A minibinder against a Roadblock/LAMTOR2 domain

The starting design was a 79-residue minibinder that laid a strand and a helix against its target, a Roadblock/LAMTOR2 domain-containing protein from a Chloroflexota bacterium. All structures and binding outcomes here are predictions, with no measurements behind them.

Target sequence: MAQTIAAQLDKTLNDFERNVPHVQATAVVSTDGLVIASRLPSDVEEDRIGAMGAAILSISTRSGRELERGEMVRVLIEGTEGYILIRSVGEYAILVALVEKEVRLGLLFYEAKKCIQLLREIL

Starting binder sequence: DFQVIIKVHERDDKSYLLVFLYDKKTGKVLVRIYMEFNDPPDKVDPDALKDVFKLFAEFFGLKKFSVDPDSLFKFIEES

Predicted starting complex, target first:
């Protein structure tokens, strides 16, 4: 018997975190801000990562439409303490990853692409 | 006092939107946003770009913003 969808999502996020050093938090978030799955440390609130993901998706989607640039593939936000990576998972969900500034971006992008492909098969 | 700087860049059949939140008082870039889109590049409509500036001004809570027209050409040359 296959694992539950929740278990499959958790395993996929866990594998991503294990393969990429310096990932602090991950979540799969619907376009409406609902957290579908997450692996969060105690200092990251689920409602906050959900709301943040939805807001970034909204502005990136609107920007793409205004400039006629198609669908958003990836958003990387660089702050003073690290990065937020957002990638689309099909039409109605996104992967959100909070990562430290020490992350190797090439590895992050490579492993995130693999993670997205698996998430699309589950969802 | 803050300024939003937006650059559009095209490479390999993809379009990138780079957004910088700049603190004019300290001279620091507080936030850098790199957005990747999957459609081939096309010319930028100035009215559409102005609308995107408004979206980011609202997103950052700013009442005024400026467009740097040279940023588009400079970024493309540097890439």
């Amino acid at each position: 018997m296959a694992q539950t969808i929740a278990a499959q999502l958790d395993k996929t996020l866990n594998d991503f975190e294990r393969n990429v050093p310096h990932v602090q938090a991950t979540a799969v978030v619907s376009t409406d801000g609902l957290v579908i799955a997450s692996r969060l440390p105690s200092d990251v609130e689920e409602d906050r990562i959900g709301a943040m993901g939805a807001a970034i998706l909204s502005i990136s989607t609107r920007s793409g439409r205004e400039l006629e640039r198609g669908e958003m593939v990836r958003v990387l936000i660089e702050g003073t303490e690290g990065y937020i990576l957002i990638r689309s998972v099909g039409e109605y969900a996104i992967l959100v990853a909070l990562v430290e500034k020490e992350v190797r971006l090439g590895l992050l992008f490579y492993e995130a692409k693999k993670c997205i492909q698996l998430l699309r098969e589950i969802l | 006092d803050f300024q939003v700087i937006i650059k559009v860049h095209e490479r390999d059949d993809k379009s990138y939107l780079l957004v910088f939140l700049y603190d004019k008082k300290t001279g620091k870039v507080l936030v850098r946003i790199y957005m990747e889109f999957n459609d081939p590049p096309d010319k930028v409509d100035p009215d559409a770009l102005k609308d995107v500036f408004k979206l980011f001004a609202e997103f950052f809570g700013l009442k005024k913003f400026s467009v740097d027209p040279d940023s588009l050409f400079k970024f493309i040359e540097e890439s």

The binder's third strand paired backbone to backbone with target residues V73 to E78. At its end, binder F37 nestled among target S60, G64, R69, E71 and M72. The binder's first helix covered the target helix from A55 to L67. Each variant was made from, and compared with, the best design so far, called the incumbent.

The first variant carried L17F and N38R. Binder L17 had touched target L67, while N38 hydrogen-bonded to the backbone of target E71. The predicted interface was worse than the incumbent's. No reliable pose emerged, so contacts could not explain the loss.

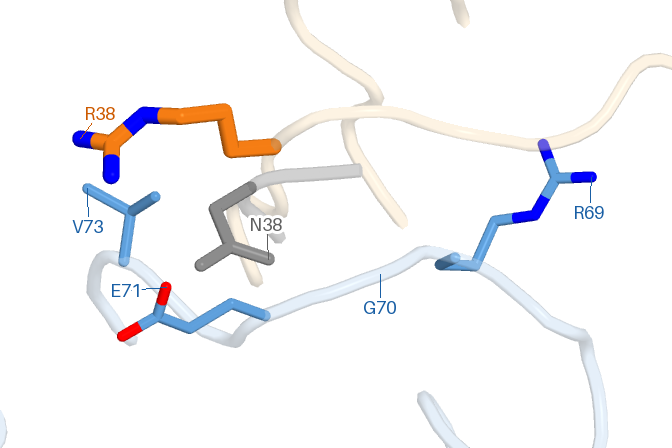
Binder N38R near target R69, E71 and V73, with the old side chain gray, the new one orange and target residues blue. The close-ups each come from a single predicted structure, whose polar contacts are dashed; some don't hold up in repeat predictions, and the text doesn't count them.

Next came S15Y, F37R and F56W. Binder S15 had rested against target R69, F37 in its niche, and F56 against target I59. The modelled complex appeared far less stable than the incumbent and had no dependable pose. Burying a charge at binder position 37 was one plausible cause.

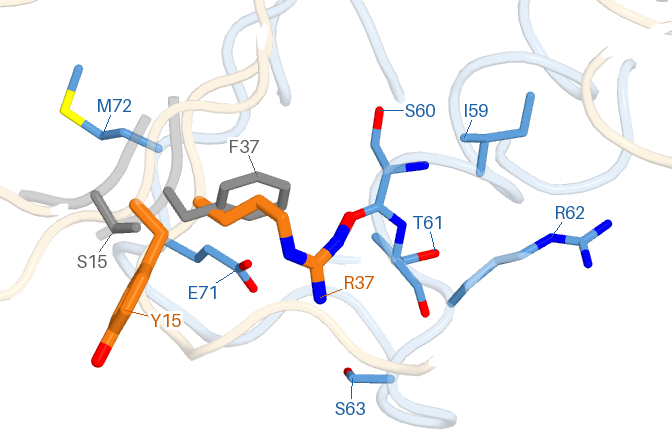
Binder F37R and S15Y, with target I59 to S63, E71 and M72.

E36Q and V52N altered binder E36, which formed a salt bridge with target R74, and V52, which lay against target S63, E66 and L67. This variant was predicted to underperform the incumbent badly. Its placement was uncertain, but losing both a charge pair and a nonpolar contact may have been costly.

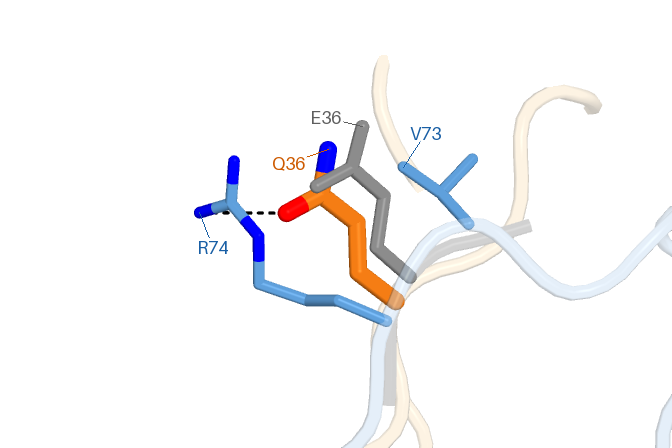
Binder E36Q beside target V73 and R74.

D39N, K43Y and A48S followed. Binder D39 had made a backbone hydrogen bond with target R69, K43 had no lasting contact, and A48 touched target E66. This binder was expected to stick more tightly and became the incumbent. N39 kept the backbone bond and packed against target R69, which Y43 grazed, while S48 hydrogen-bonded to the backbone of target E66. That added bond may have helped, though no mutation was tested alone.

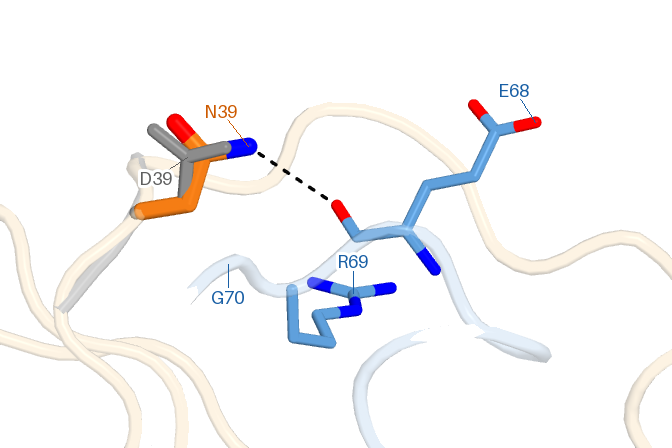
Binder D39N beside target E68, R69 and G70.

S48T and V52L enlarged two binder helix residues, the first bonded to target E66 and the second seated against target S63, E66 and L67. The computed interface was far worse than the incumbent's. L52 kept the same neighbours, but T48 lost the hydrogen bond, and binder S15 lost one to target R69. The extra bulk may have shifted a closely fitted helix.

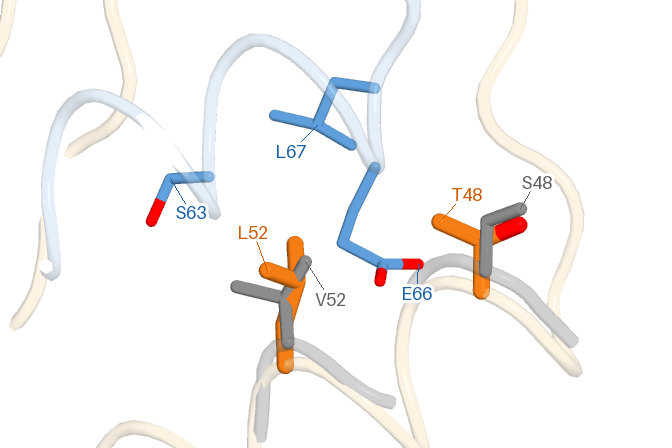
Binder V52L and S48T against target S63, E66 and L67.

V31L and V44A changed peripheral binder residues: V31 had only brushed target I77 and E78, and V44 target R69. The modelled complex appeared less stable than the incumbent. L31 now packed against target I77 and A44 remained marginal, so the contacts offered no clear explanation.

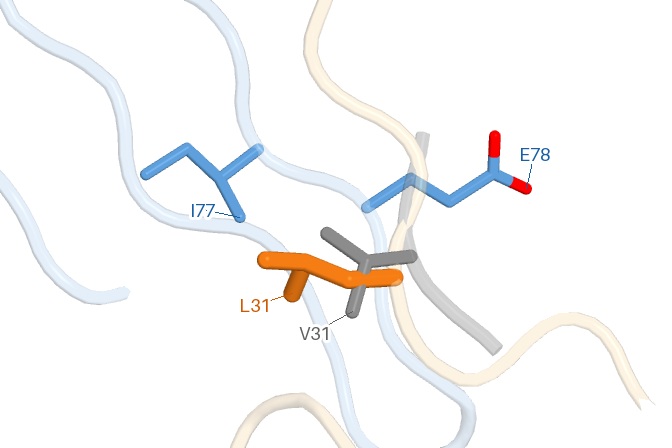
Binder V31L beside target I77 and E78.

Y34F, E36Q and F59V were then combined. Binder Y34 had hydrogen-bonded to target E78, E36 paired with target R74, and F59 touched target A55 and I59. In prediction, the variant fell far short of the incumbent, with no trustworthy pose. E36Q had now featured in two large losses, suggesting, without proving, that the salt bridge mattered.

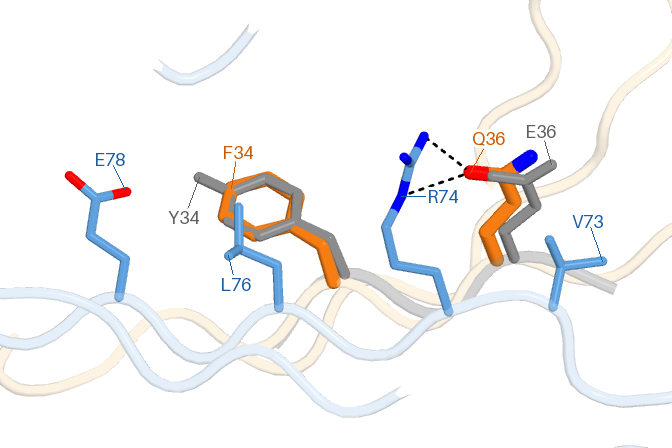
Binder E36Q and Y34F opposite target V73, R74, L76 and E78.

Y34I and M35L replaced binder Y34, which touched target L76 and E78, and M35, which touched target S60 and V75. The binder was expected to hold less tightly than the incumbent. L35 retained both partners, whereas I34 kept only its backbone bond to target L76. Isoleucine probably lacked the ring's reach across the paired strands.

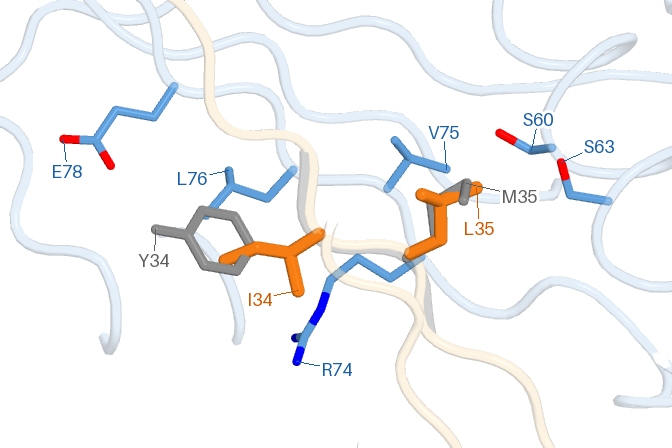
Binder M35L and Y34I with target S60, V75, L76 and E78.

E10D and F37L changed binder E10, salt-bridged to target R69, and the ring lodged beside target S60 and G64. The predicted interface was much poorer than the incumbent's, and the pose was unresolved. Aspartate may have been too short for the bridge, or leucine too small for the niche.

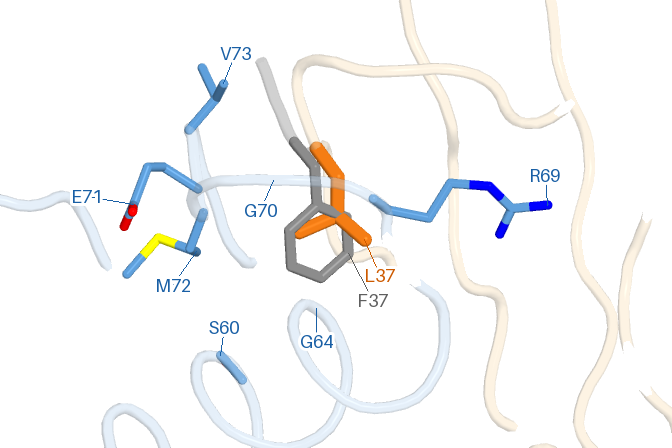
Binder F37L among target S60, G64 and R69 to V73.

F37E and D51E altered the same ring together with binder D51, which sat against the like-charged target E66. The computed complex appeared far less stable than the incumbent. No pose was convincing, but a carboxylate would probably pay heavily for shedding water where the ring had fitted, and D51E left the charge repulsion unrelieved.

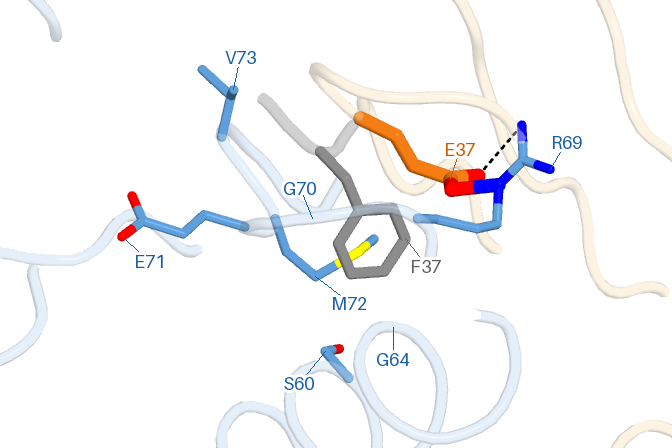
Binder F37E among target S60, G64 and R69 to V73.

R32K and F37Y involved binder R32, paired through its backbone with target E78, and again the ring beside target S60. The variant was predicted to outperform the incumbent, and replaced it. K32 preserved the contacts with target E78. Y37 kept the ring's packing and added a hydrogen bond to the backbone of target S60, while binder S48 gained a bond to target E66. Tyrosine plausibly supplied a polar anchor without sacrificing aromatic fit, although K32 may have contributed.

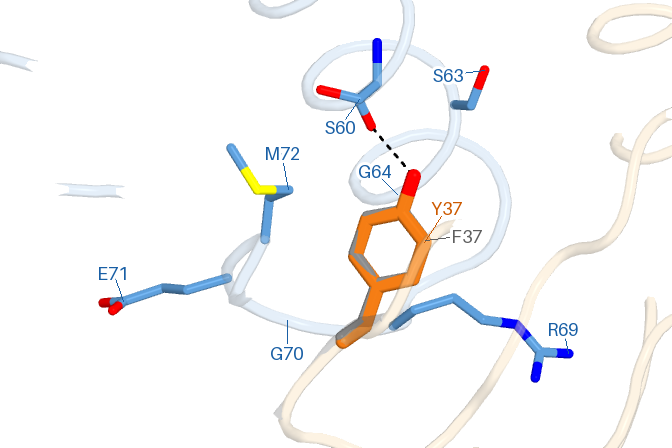
Binder F37Y among target S60, S63, G64 and R69 to M72.

Y34L and V52H changed binder Y34, in contact with target L76 and E78, and V52, against the target helix. Modelled binding was far weaker than the incumbent's. L34 retained only its backbone bond. H52 hydrogen-bonded to target S63, but binder S48 lost all contact with target E66, suggesting that the larger residue disturbed the seating of the helix.

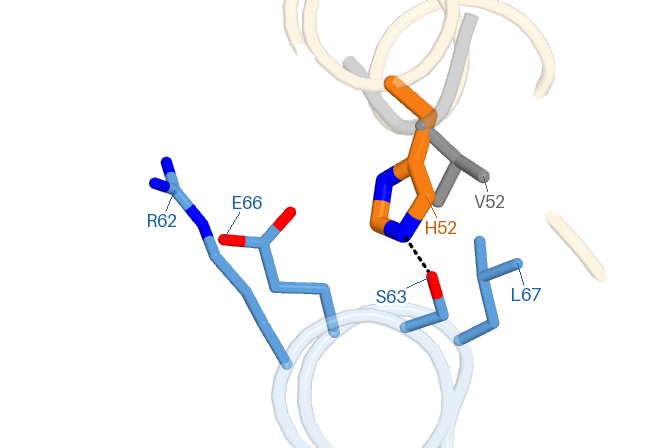
Binder V52H against target R62, S63, E66 and L67.

N38H and V44M replaced binder N38, bonded to target E71 through both backbone and side chain, and V44, which skimmed target R69. The predicted interface was worse than the incumbent's. M44 reached target L67 and R69, but H38 lost the side-chain bond and binder N39 lost its backbone bond to target R69. New packing apparently did not repay the rearrangement of the loop.

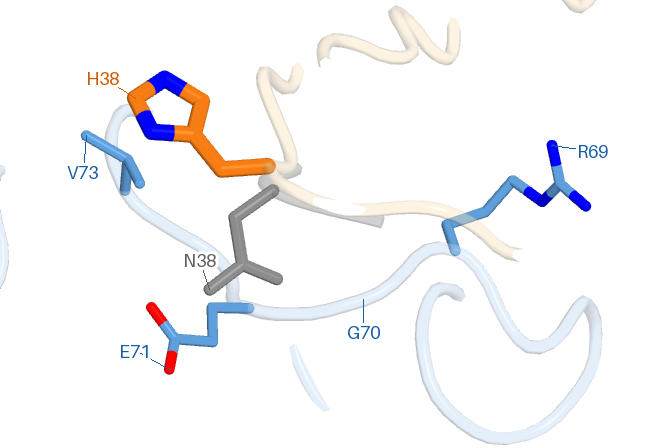
Binder N38H near target R69, G70, E71 and V73.

V8L and N39K both lay near target R69, which binder V8 touched lightly and N39 held by a backbone bond. The modelled complex appeared more stable, making this variant the incumbent. L8 packed against target R69, K39 kept the backbone bond and touched target G70, and binder P41 gained contact with target E68. Fuller enclosure of this target loop was a likely reason, though the two mutations could not be separated.

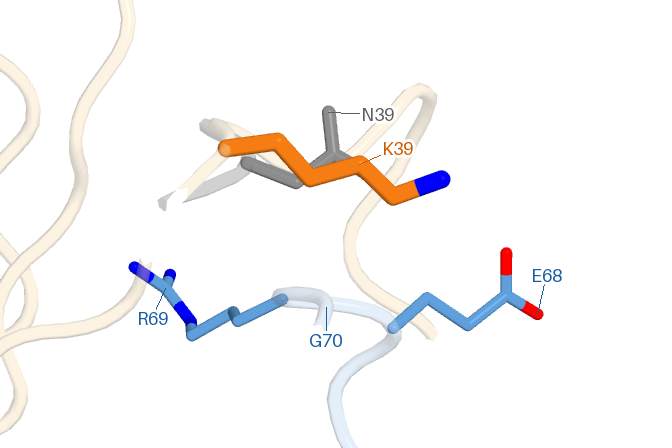
Binder N39K beside target E68, R69 and G70.

Y34Q, Y37F and P69E came next. Binder Y34 had lain on target L76, Y37 was bonded to target S60, and binder P69 had no regular partner. The variant was predicted to underperform the incumbent. Q34 lost its packing and F37 lacked the hydrogen bond, either of which could explain the decline; binder E69 made no lasting contact.

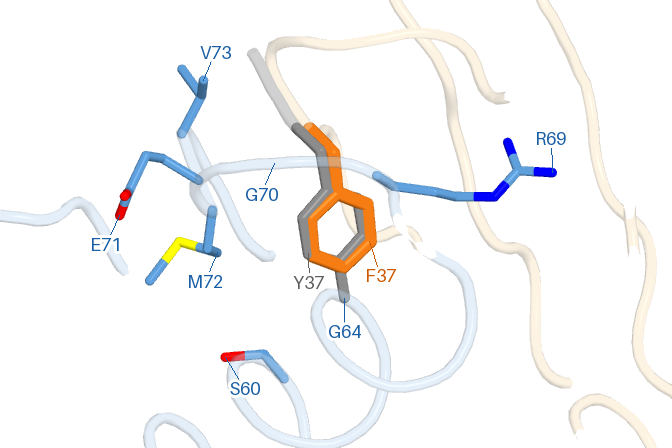
Binder Y37F among target S60, G64 and R69 to V73.

Y37F was also paired with N38D, changing the binder side chains bonded to the backbones of target S60 and E71. This binder was expected to stick less tightly than the incumbent. D38 kept its contacts, while F37 again lacked the bond to target S60. That supported a role for the hydroxyl, although placing aspartate near target E71 might also have hurt.

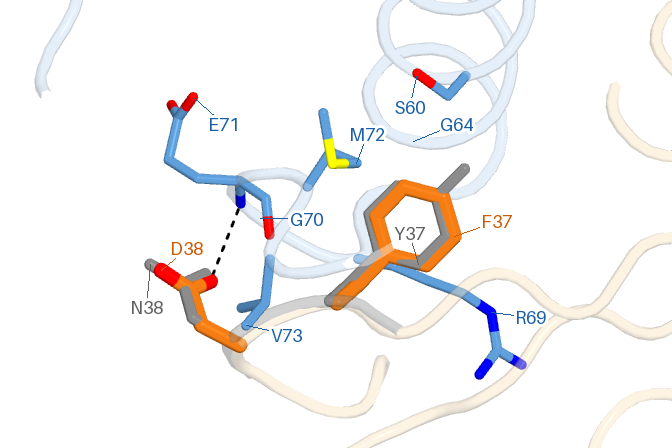
Binder Y37F and N38D with target S60, G64 and R69 to V73.

The best design therefore carried V8L, R32K, F37Y, D39K (by way of asparagine), K43Y and A48S. It was predicted to bind far better than the starting design, with a confidently modelled interface.

Final binder sequence: DFQVIIKLHERDDKSYLLVFLYDKKTGKVLVKIYMEYNKPPDYVDPDSLKDVFKLFAEFFGLKKFSVDPDSLFKFIEES

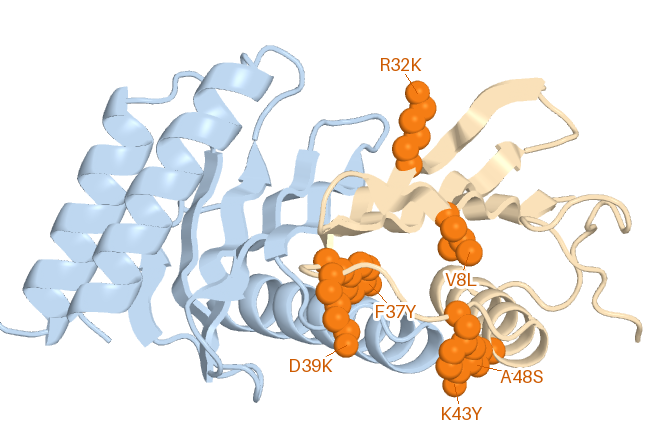
The final complex, with the target pale blue, the binder pale orange and side chains that differ from the start as orange spheres.

The predictions favored a binder whose residues 32 to 39 ran backbone to backbone along the target from E78 to R69. On that segment they preferred tyrosine at 37, packed beside target G64 and bonded to target S60, tyrosine at 34 over target L76, glutamate at 36 opposite target R74, and asparagine at 38 against target E71. Binder L8, E10 and S15 surrounded target R69 with nonpolar packing, opposite charge and a hydrogen bond. On the binder helix, the preferred residues were a small hydrogen-bonding serine at 48 and a compact valine at 52, with F56 and F59 covering target I59.

Because mutations always came in groups, these preferences remain inferences. The predictions disfavored charged or aliphatic residues at binder position 37, larger or polar residues at 52, and replacement of binder Y34, E36 or N38. Extra contacts did not rescue variants that gave up established hydrogen bonds.